Q: What chemical problem does this site on acylphosphatase from Listeria monocytogenes serotype 4b pose?

A: It mixes charged groups, loop backbone and hydrophobic side chains. Burying greasy surface is generally favorable, but polar groups stripped of water need new partners. Every structure and change in binding described here is a prediction, not a measurement.

Q: The target sequence is MARDTAILRVTGFVQGVGFRYTTKHVAYKYDISGTVKNLDDGSVEIHAIAEEENLNKFIDAIKKGPSPGCRIEHVYIYKGAPVEERKTFDIVY

The 65-residue minibinder starts as SYEEMQEILESELFKRVFAKLKKKLEKDPKFKKMDNNDKADLLYERAYKNAEAIDKGLIKEEEVQ

The two are predicted to dock like this:
Amino acid sequence: MARDTAILRVTGFVQGVGFRYTTKHVAYKYDISGTVKNLDDGSVEIHAIAEEENLNKFIDAIKKGPSPGCRIEHVYIYKGAPVEERKTFDIVY
Amino acid sequence: SYEEMQEILESELFKRVFAKLKKKLEKDPKFKKMDNNDKADLLYERAYKNAEAIDKGLIKEEEVQ
């Protein structure tokens, strides 16, 4: 079972609106491992590991905006990027 | 499901629960010390969990903690 990786960089109005928690909830739904972190420039960085189908569903959900308070301007996707192996999905600081 | 989560997050129930919890947590010294982004994450987490529990009939709205 090969697991794919991606790093997503999400720009827009995405901090202070519950984005990290709702991303964590979506990640659990699709069996995603990884992390979500607020960056100093106001963007959010997501590291994701999952089977291809689930990873694609997760990315689609992020593009739609996991929190109703957020406004997504762009989602930059780096498939195959090196991601530290994890068994959980966590908010990191 | 994702769609089910979005329905709850957009509901009037969630909005009421969120407002109630925000009012309660703003009085808690541990919450007051938190970074604003962390406050938002905590409020969304608790409000969603309570709203989901109410939607499933596990608790009543007056039992929100």
């Amino acid at each position: 079972m090969a697991r794919d990786t991606a790093i997503l960089r999400v720009t827009g109005f995405v901090q202070g609106v519950g984005f990290r928690y709702t991303t964590k909830h979506v990640a659990y739904k699709y069996d995603i491992s990884g992390t979500v972190k607020n960056l100093d420039d106001g963007s959010v960085e997501i590291h994701a590991i999952a089977e291809e189908e689930n990873l694609n569903k997760f990315i689609d959900a992020i593009k739609k905006g996991p929190s109703p308070g957020c406004r997504i301007e762009h989602v930059y996707i780096y498939k195959g990027a090196p991601v530290e192996e994890r068994k959980t999905f966590d908010i990191v600081y | 499901s994702y769609e089910e989560m979005q329905e709850i997050l957009e509901s009037e129930l969630f909005k009421r629960v969120f407002a109630k919890l925000k009012k309660k947590l703003e009085k808690d010294p541990k919450f007051k010390k938190m970074d604003n982004n962390d406050k938002a994450d905590l409020l969304y987490e608790r409000a969603y969990k309570n709203a989901e529990a109410i939607d499933k009939g596990l608790i009543k709205e007056e039992e929100v903690q």

What does D38L do in the binder's fourth helix?

A: The starting binder cannot be placed reliably, so its Asp38 has no assignable partner. Leucine is predicted to leave binding just as poor, and the parent sequence, meaning the best design so far, stays the same.

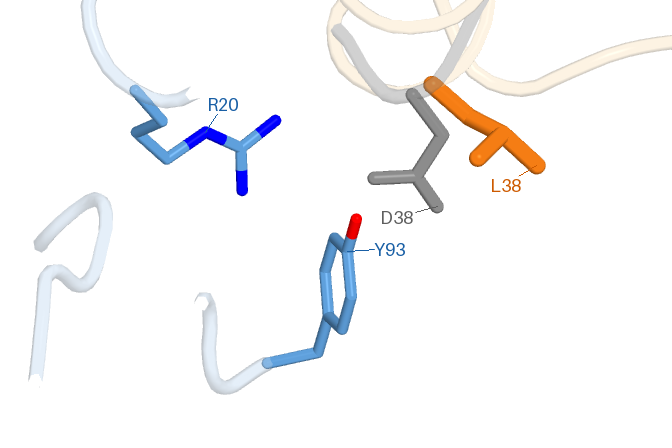
D38L near target Arg20 and Tyr93, with the old side chain gray, the new one orange and target residues blue. In every panel, a dashed line is a polar contact in that particular model; some don't hold up in repeat predictions, and the text doesn't count them.

Q: And a larger side chain there, D38W?

A: Predicted binding is again unchanged. Tryptophan settles the placement no better than leucine.

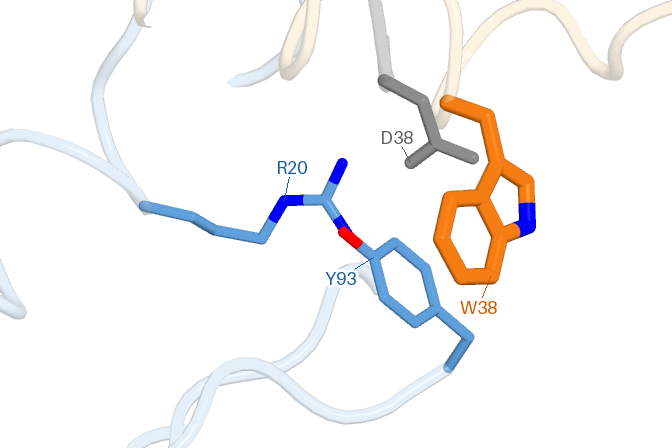
D38W near target Arg20 and Tyr93.

Q: What about Q6I, in the first helix?

A: Binder Gln6 has no dependable contacts either. Isoleucine makes no predicted difference, and the binder's position remains uncertain.

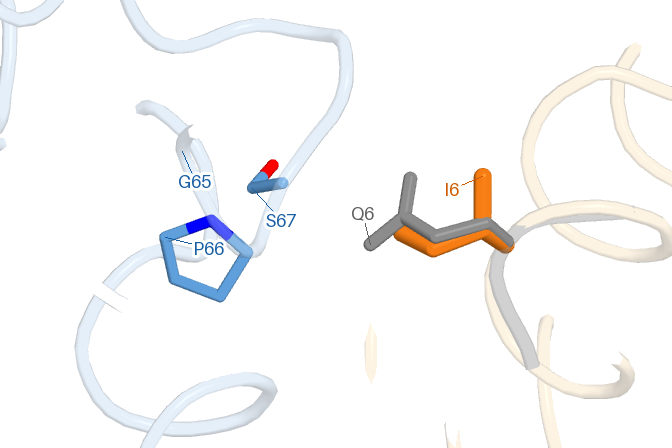
Q6I near target Gly65, Pro66 and Ser67.

Q: How does L9V+D38Y+D41I fare?

A: It replaces a first-helix leucine and two fourth-helix aspartates, all without established partners. Binding is predicted to stay equally poor. Trading those charges for bulkier, neutral groups yields no clear placement.

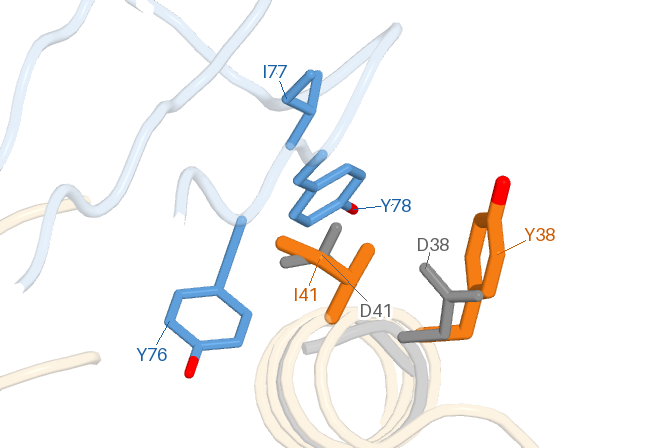
D41I and D38Y near target Tyr76, Ile77 and Tyr78, with the old binder laid onto the new pose.

Q: And M5F+Q6K+E45K?

A: Binder Met5 and Gln6 sit in the first helix and Glu45 in the fourth, with their contacts unresolved. This candidate is predicted to strengthen binding slightly and becomes the parent sequence. Its placement is still doubtful, so contacts cannot explain the gain.

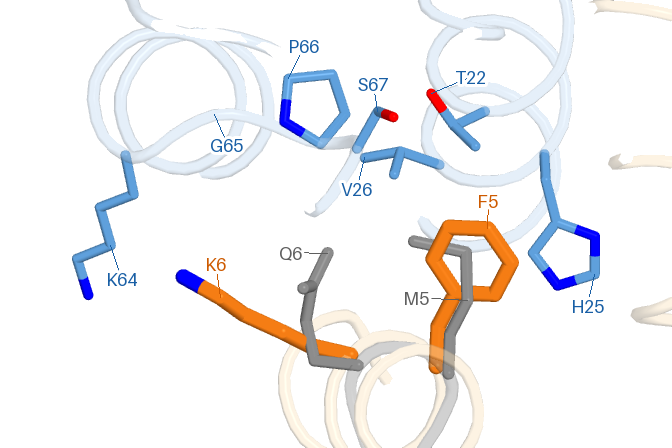
M5F and Q6K near target Thr22, His25, Val26 and Lys64 through Ser67.

Q: What happens with K22Q+F31Y+N37S?

A: These fall in the second, third and fourth helices, where the old residues have no trustworthy contacts. Together they are predicted to strengthen binding greatly, and all are carried forward.

The binder now has a defined position. Its Ser37 hydrogen-bonds to target Asn38 and the backbone of target Gly16, while its own backbone bonds to target Arg20. Binder Gln22 and Tyr31 make no consistent contact with the target. That points to the serine, though this candidate alone cannot separate the mutations.

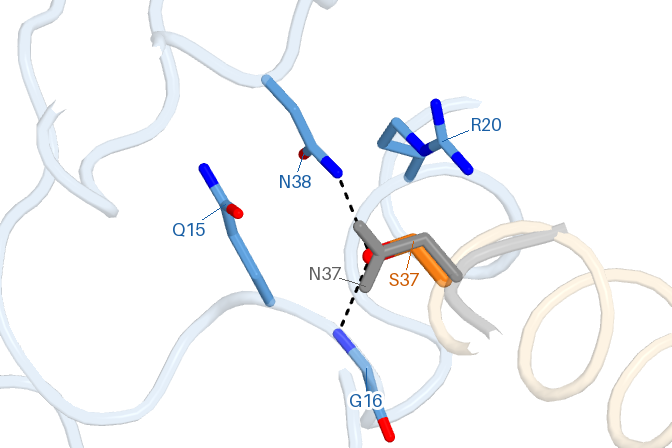
N37S near target Gln15, Gly16, Arg20 and Asn38.

Q: What if S37N alone restores the asparagine?

A: That replaces the serine linking target Gly16, Arg20 and Asn38, and is predicted to weaken binding greatly. Asparagine keeps the Gly16 and Arg20 bonds but loses the one to target Asn38, and binder Asp38 loses a hydrogen bond to target Tyr93. Serine therefore matters in its own right and stays, probably because its short hydroxyl fits where a longer amide disturbs the network.

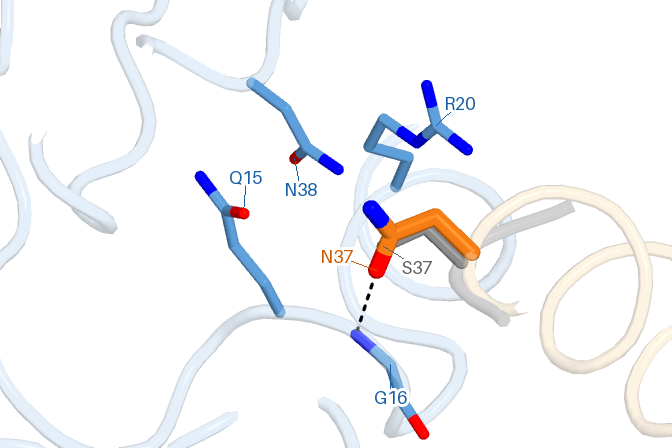
S37N near target Gln15, Gly16, Arg20 and Asn38.

Q: What does D41G do, one helical turn along?

A: Binder Asp41 lies against target Arg20 and Tyr21, forming a salt bridge with the arginine and a hydrogen bond to the tyrosine's backbone. Glycine is predicted to weaken binding sharply, and the placement becomes unreliable. Losing the carboxylate is the likely cause, though glycine may also loosen the helix.

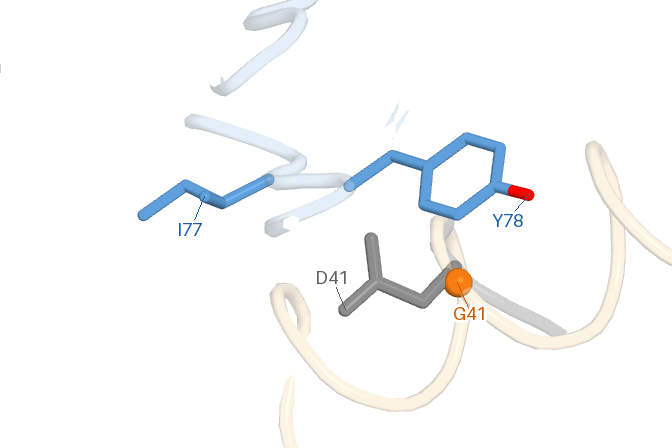
D41G near target Ile77 and Tyr78, with the old binder laid onto the new pose.

Q: And F5L+L9F+E63D?

A: Binder Phe5 rests on target Thr22, His25 and Val26, and binder Leu9 on target Pro68. Glu63, in a binder loop, has no regular partner on the target. The combination is predicted to weaken binding greatly, leaving no clear arrangement. The first helix may need particular shapes as well as hydrophobicity, but no single mutation can be blamed.

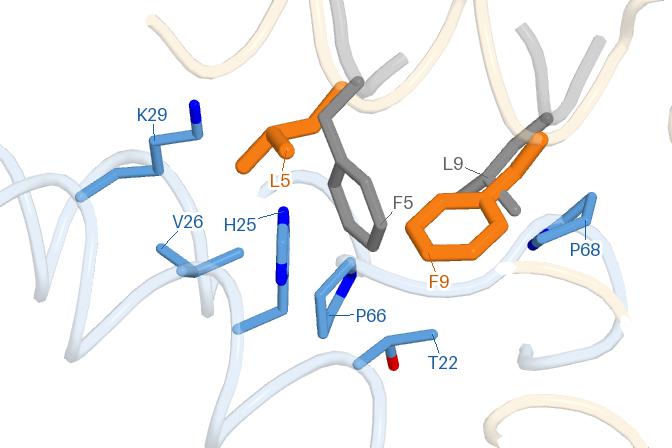
F5L and L9F near target Thr22, His25, Val26, Lys29, Pro66 and Pro68.

Q: What about E12P+I54V+D55V?

A: Binder Glu12, in the second helix, and Ile54 and Asp55, in the fourth, make no lasting contact with the target. This candidate is predicted to weaken binding slightly and is dropped. The replacements gain no steady partners, so contacts do not explain the loss. Proline and valine may simply suit helices less well.

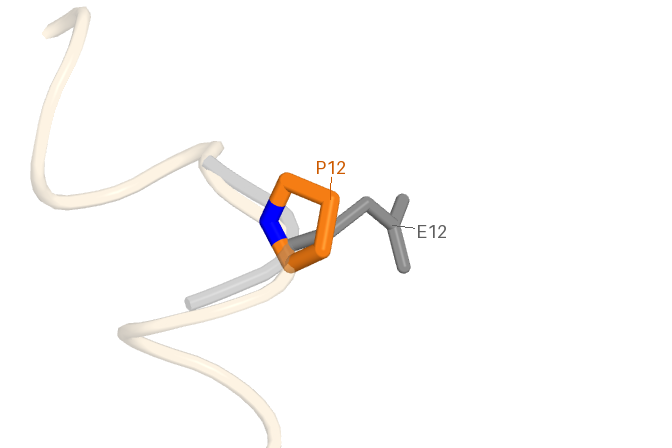
E12P, with no target residue close enough to be drawn.

Q: How does S37N+Y44F+K45E compare?

A: Besides the hydrogen-bonding serine, it changes binder Tyr44, which covers target Val17, Gly18 and Pro68, and binder Lys45, which leans on target Tyr21. It is predicted to weaken binding greatly, and the binder's position is no longer clear. S37N is damaging alone and could account for this, leaving the other mutations hard to judge.

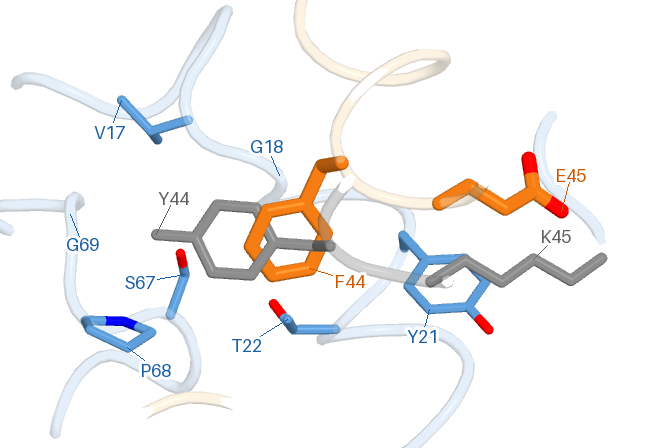
Y44F and K45E near target Val17, Gly18, Tyr21, Thr22 and Pro68.

Q: And S1W+D38E+A40Q?

A: Binder Ser1, at the chain's tip, just grazes target Lys29. Binder Asp38 pairs with target Arg20 and bonds to Tyr93, while binder Ala40 nestles against target Gly16 and Val17. These mutations are predicted to weaken binding by a wide margin, with no dependable placement. Glutamine may crowd the target loop, or glutamate may misplace the charge, but neither effect is isolated.

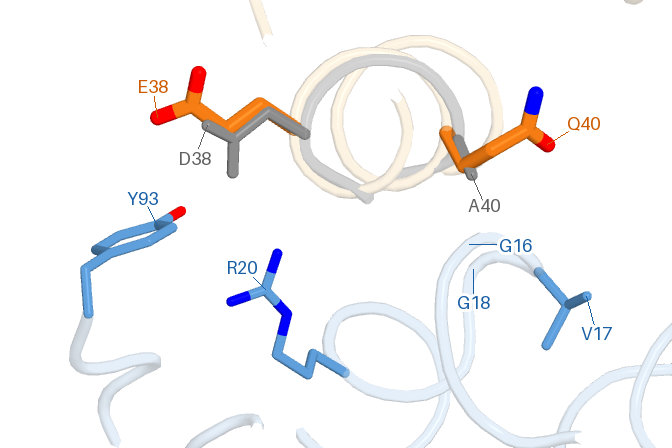
A40Q and D38E near target Gly16, Val17, Gly18, Arg20 and Tyr93.

Q: What does F5M do on its own?

A: It returns the binder's phenylalanine, seated on target Thr22, His25 and Val26, to the original methionine. The reversal is predicted to weaken binding greatly, and the arrangement becomes uncertain. Phe5 stays: a broad, rigid ring probably covers this helical surface better than a flexible chain.

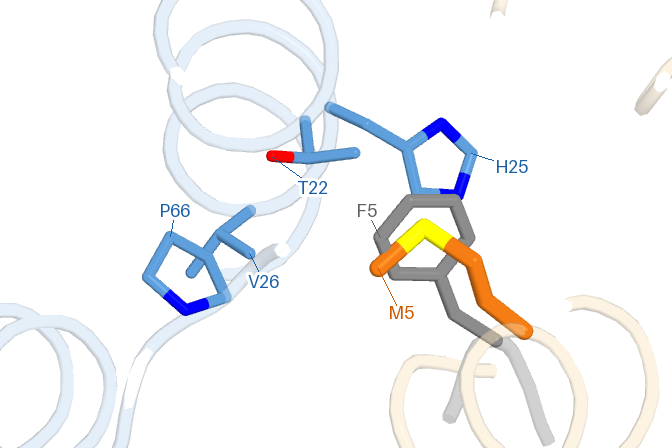
F5M near target Thr22, His25, Val26 and Pro66.

Q: What about D41W+Y44V+Y48M?

A: All lie in the binder's fourth helix, where Asp41 engages target Arg20 and Tyr21, Tyr44 meets target Val17, Gly18 and Pro68, and Tyr48 touches target His25. The set is predicted to weaken binding severely, and no new contacts can be trusted. Losing the aspartate may be enough, as D41G suggests, though the tyrosine replacements could contribute.

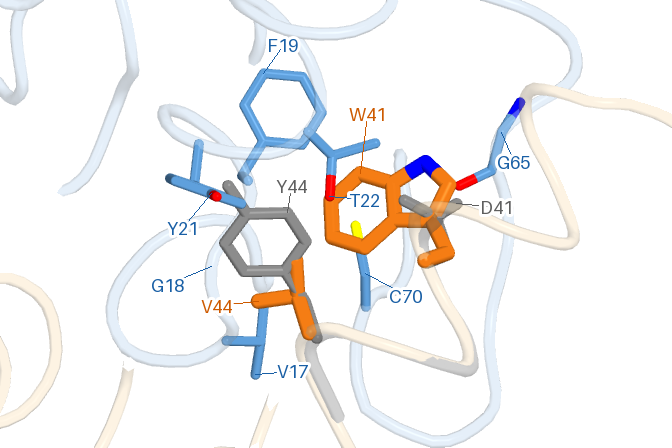
D41W and Y44V near target Val17, Gly18, Phe19, Tyr21 and Thr22, with the old binder laid onto the new pose.

Q: And Y44M?

A: It removes the binder ring lying over target Val17, Gly18 and Pro68. The mutation is predicted to strengthen binding slightly and joins the parent sequence. Methionine keeps target Gly18 and Pro68, gives up Val17, and reaches Tyr21 and Thr22. Its flexibility may let it settle between the target's loops and helix.

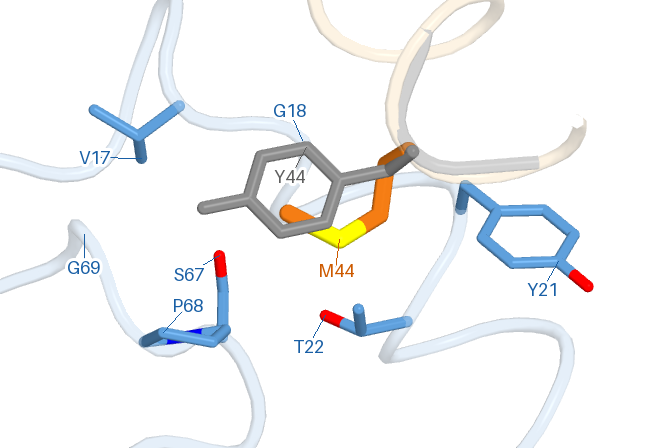
Y44M near target Val17, Gly18, Tyr21, Thr22 and Pro68.

Q: What does K45F do next door?

A: Binder Lys45 lies against target Tyr21. Phenylalanine is predicted to weaken binding greatly, and the placement turns doubtful, so lysine stays. A slender chain with a charged tip may fit beside the tyrosine where a rigid ring cannot.

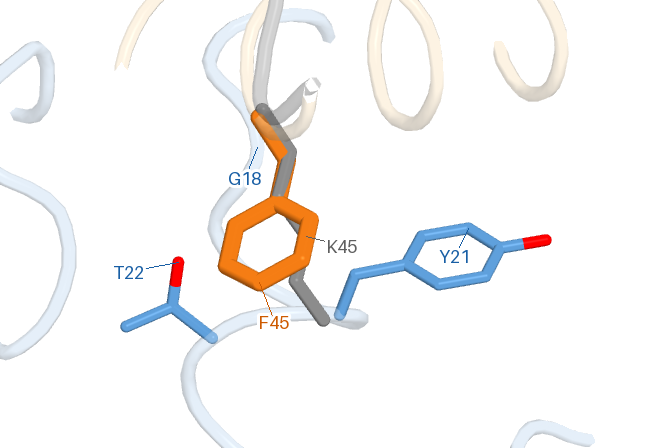
K45F near target Gly18, Tyr21 and Thr22, with the old binder laid onto the new pose.

Q: Which design comes out best overall?

A: The one carrying M5F+Q6K+K22Q+F31Y+N37S+Y44M+E45K. It is predicted to bind far better than the start, with moderate confidence in the interface. Its sequence is SYEEFKEILESELFKRVFAKLQKKLEKDPKYKKMDNSDKADLLMKRAYKNAEAIDKGLIKEEEVQ

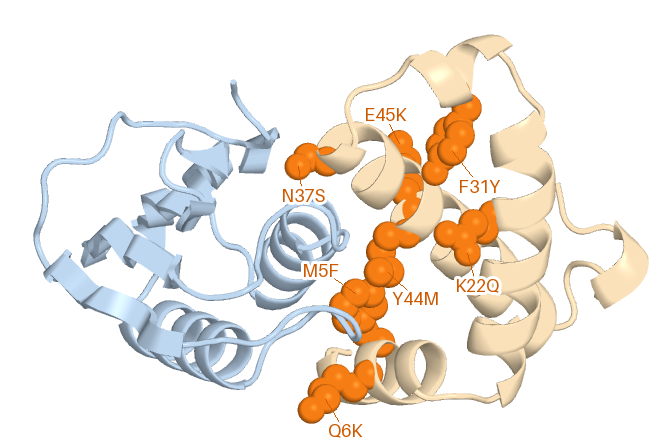
The final complex, with the target pale blue, the binder pale orange and side chains that differ from the start as orange spheres.

Q: What does this target want from a binder?

A: The predictions favor a polar anchor on the binder's fourth helix: a small hydroxyl at Ser37 for target Gly16 and Asn38, and carboxylates at Asp38 and Asp41 for target Arg20. Around it they favor compact Ala40 against the target loop, flexible Met44 between loops and helix, and Lys45 beside target Tyr21. On the first helix, they favor aromatic Phe5 over target Thr22, His25 and Val26.

Binder Tyr2 adds packing against target Val26, Tyr30 and Ala61, as do binder Leu9 against target Pro68 and binder Tyr48 against target His25. Single mutations, however, support only the choices at positions 5, 37, 41, 44 and 45.

The predictions argue against asparagine at 37, glycine at 41, methionine at 5 and phenylalanine at 45. Less certainly, they discourage enlarging the side chains at 9, 38 and 40, or putting poor helix formers into the helices.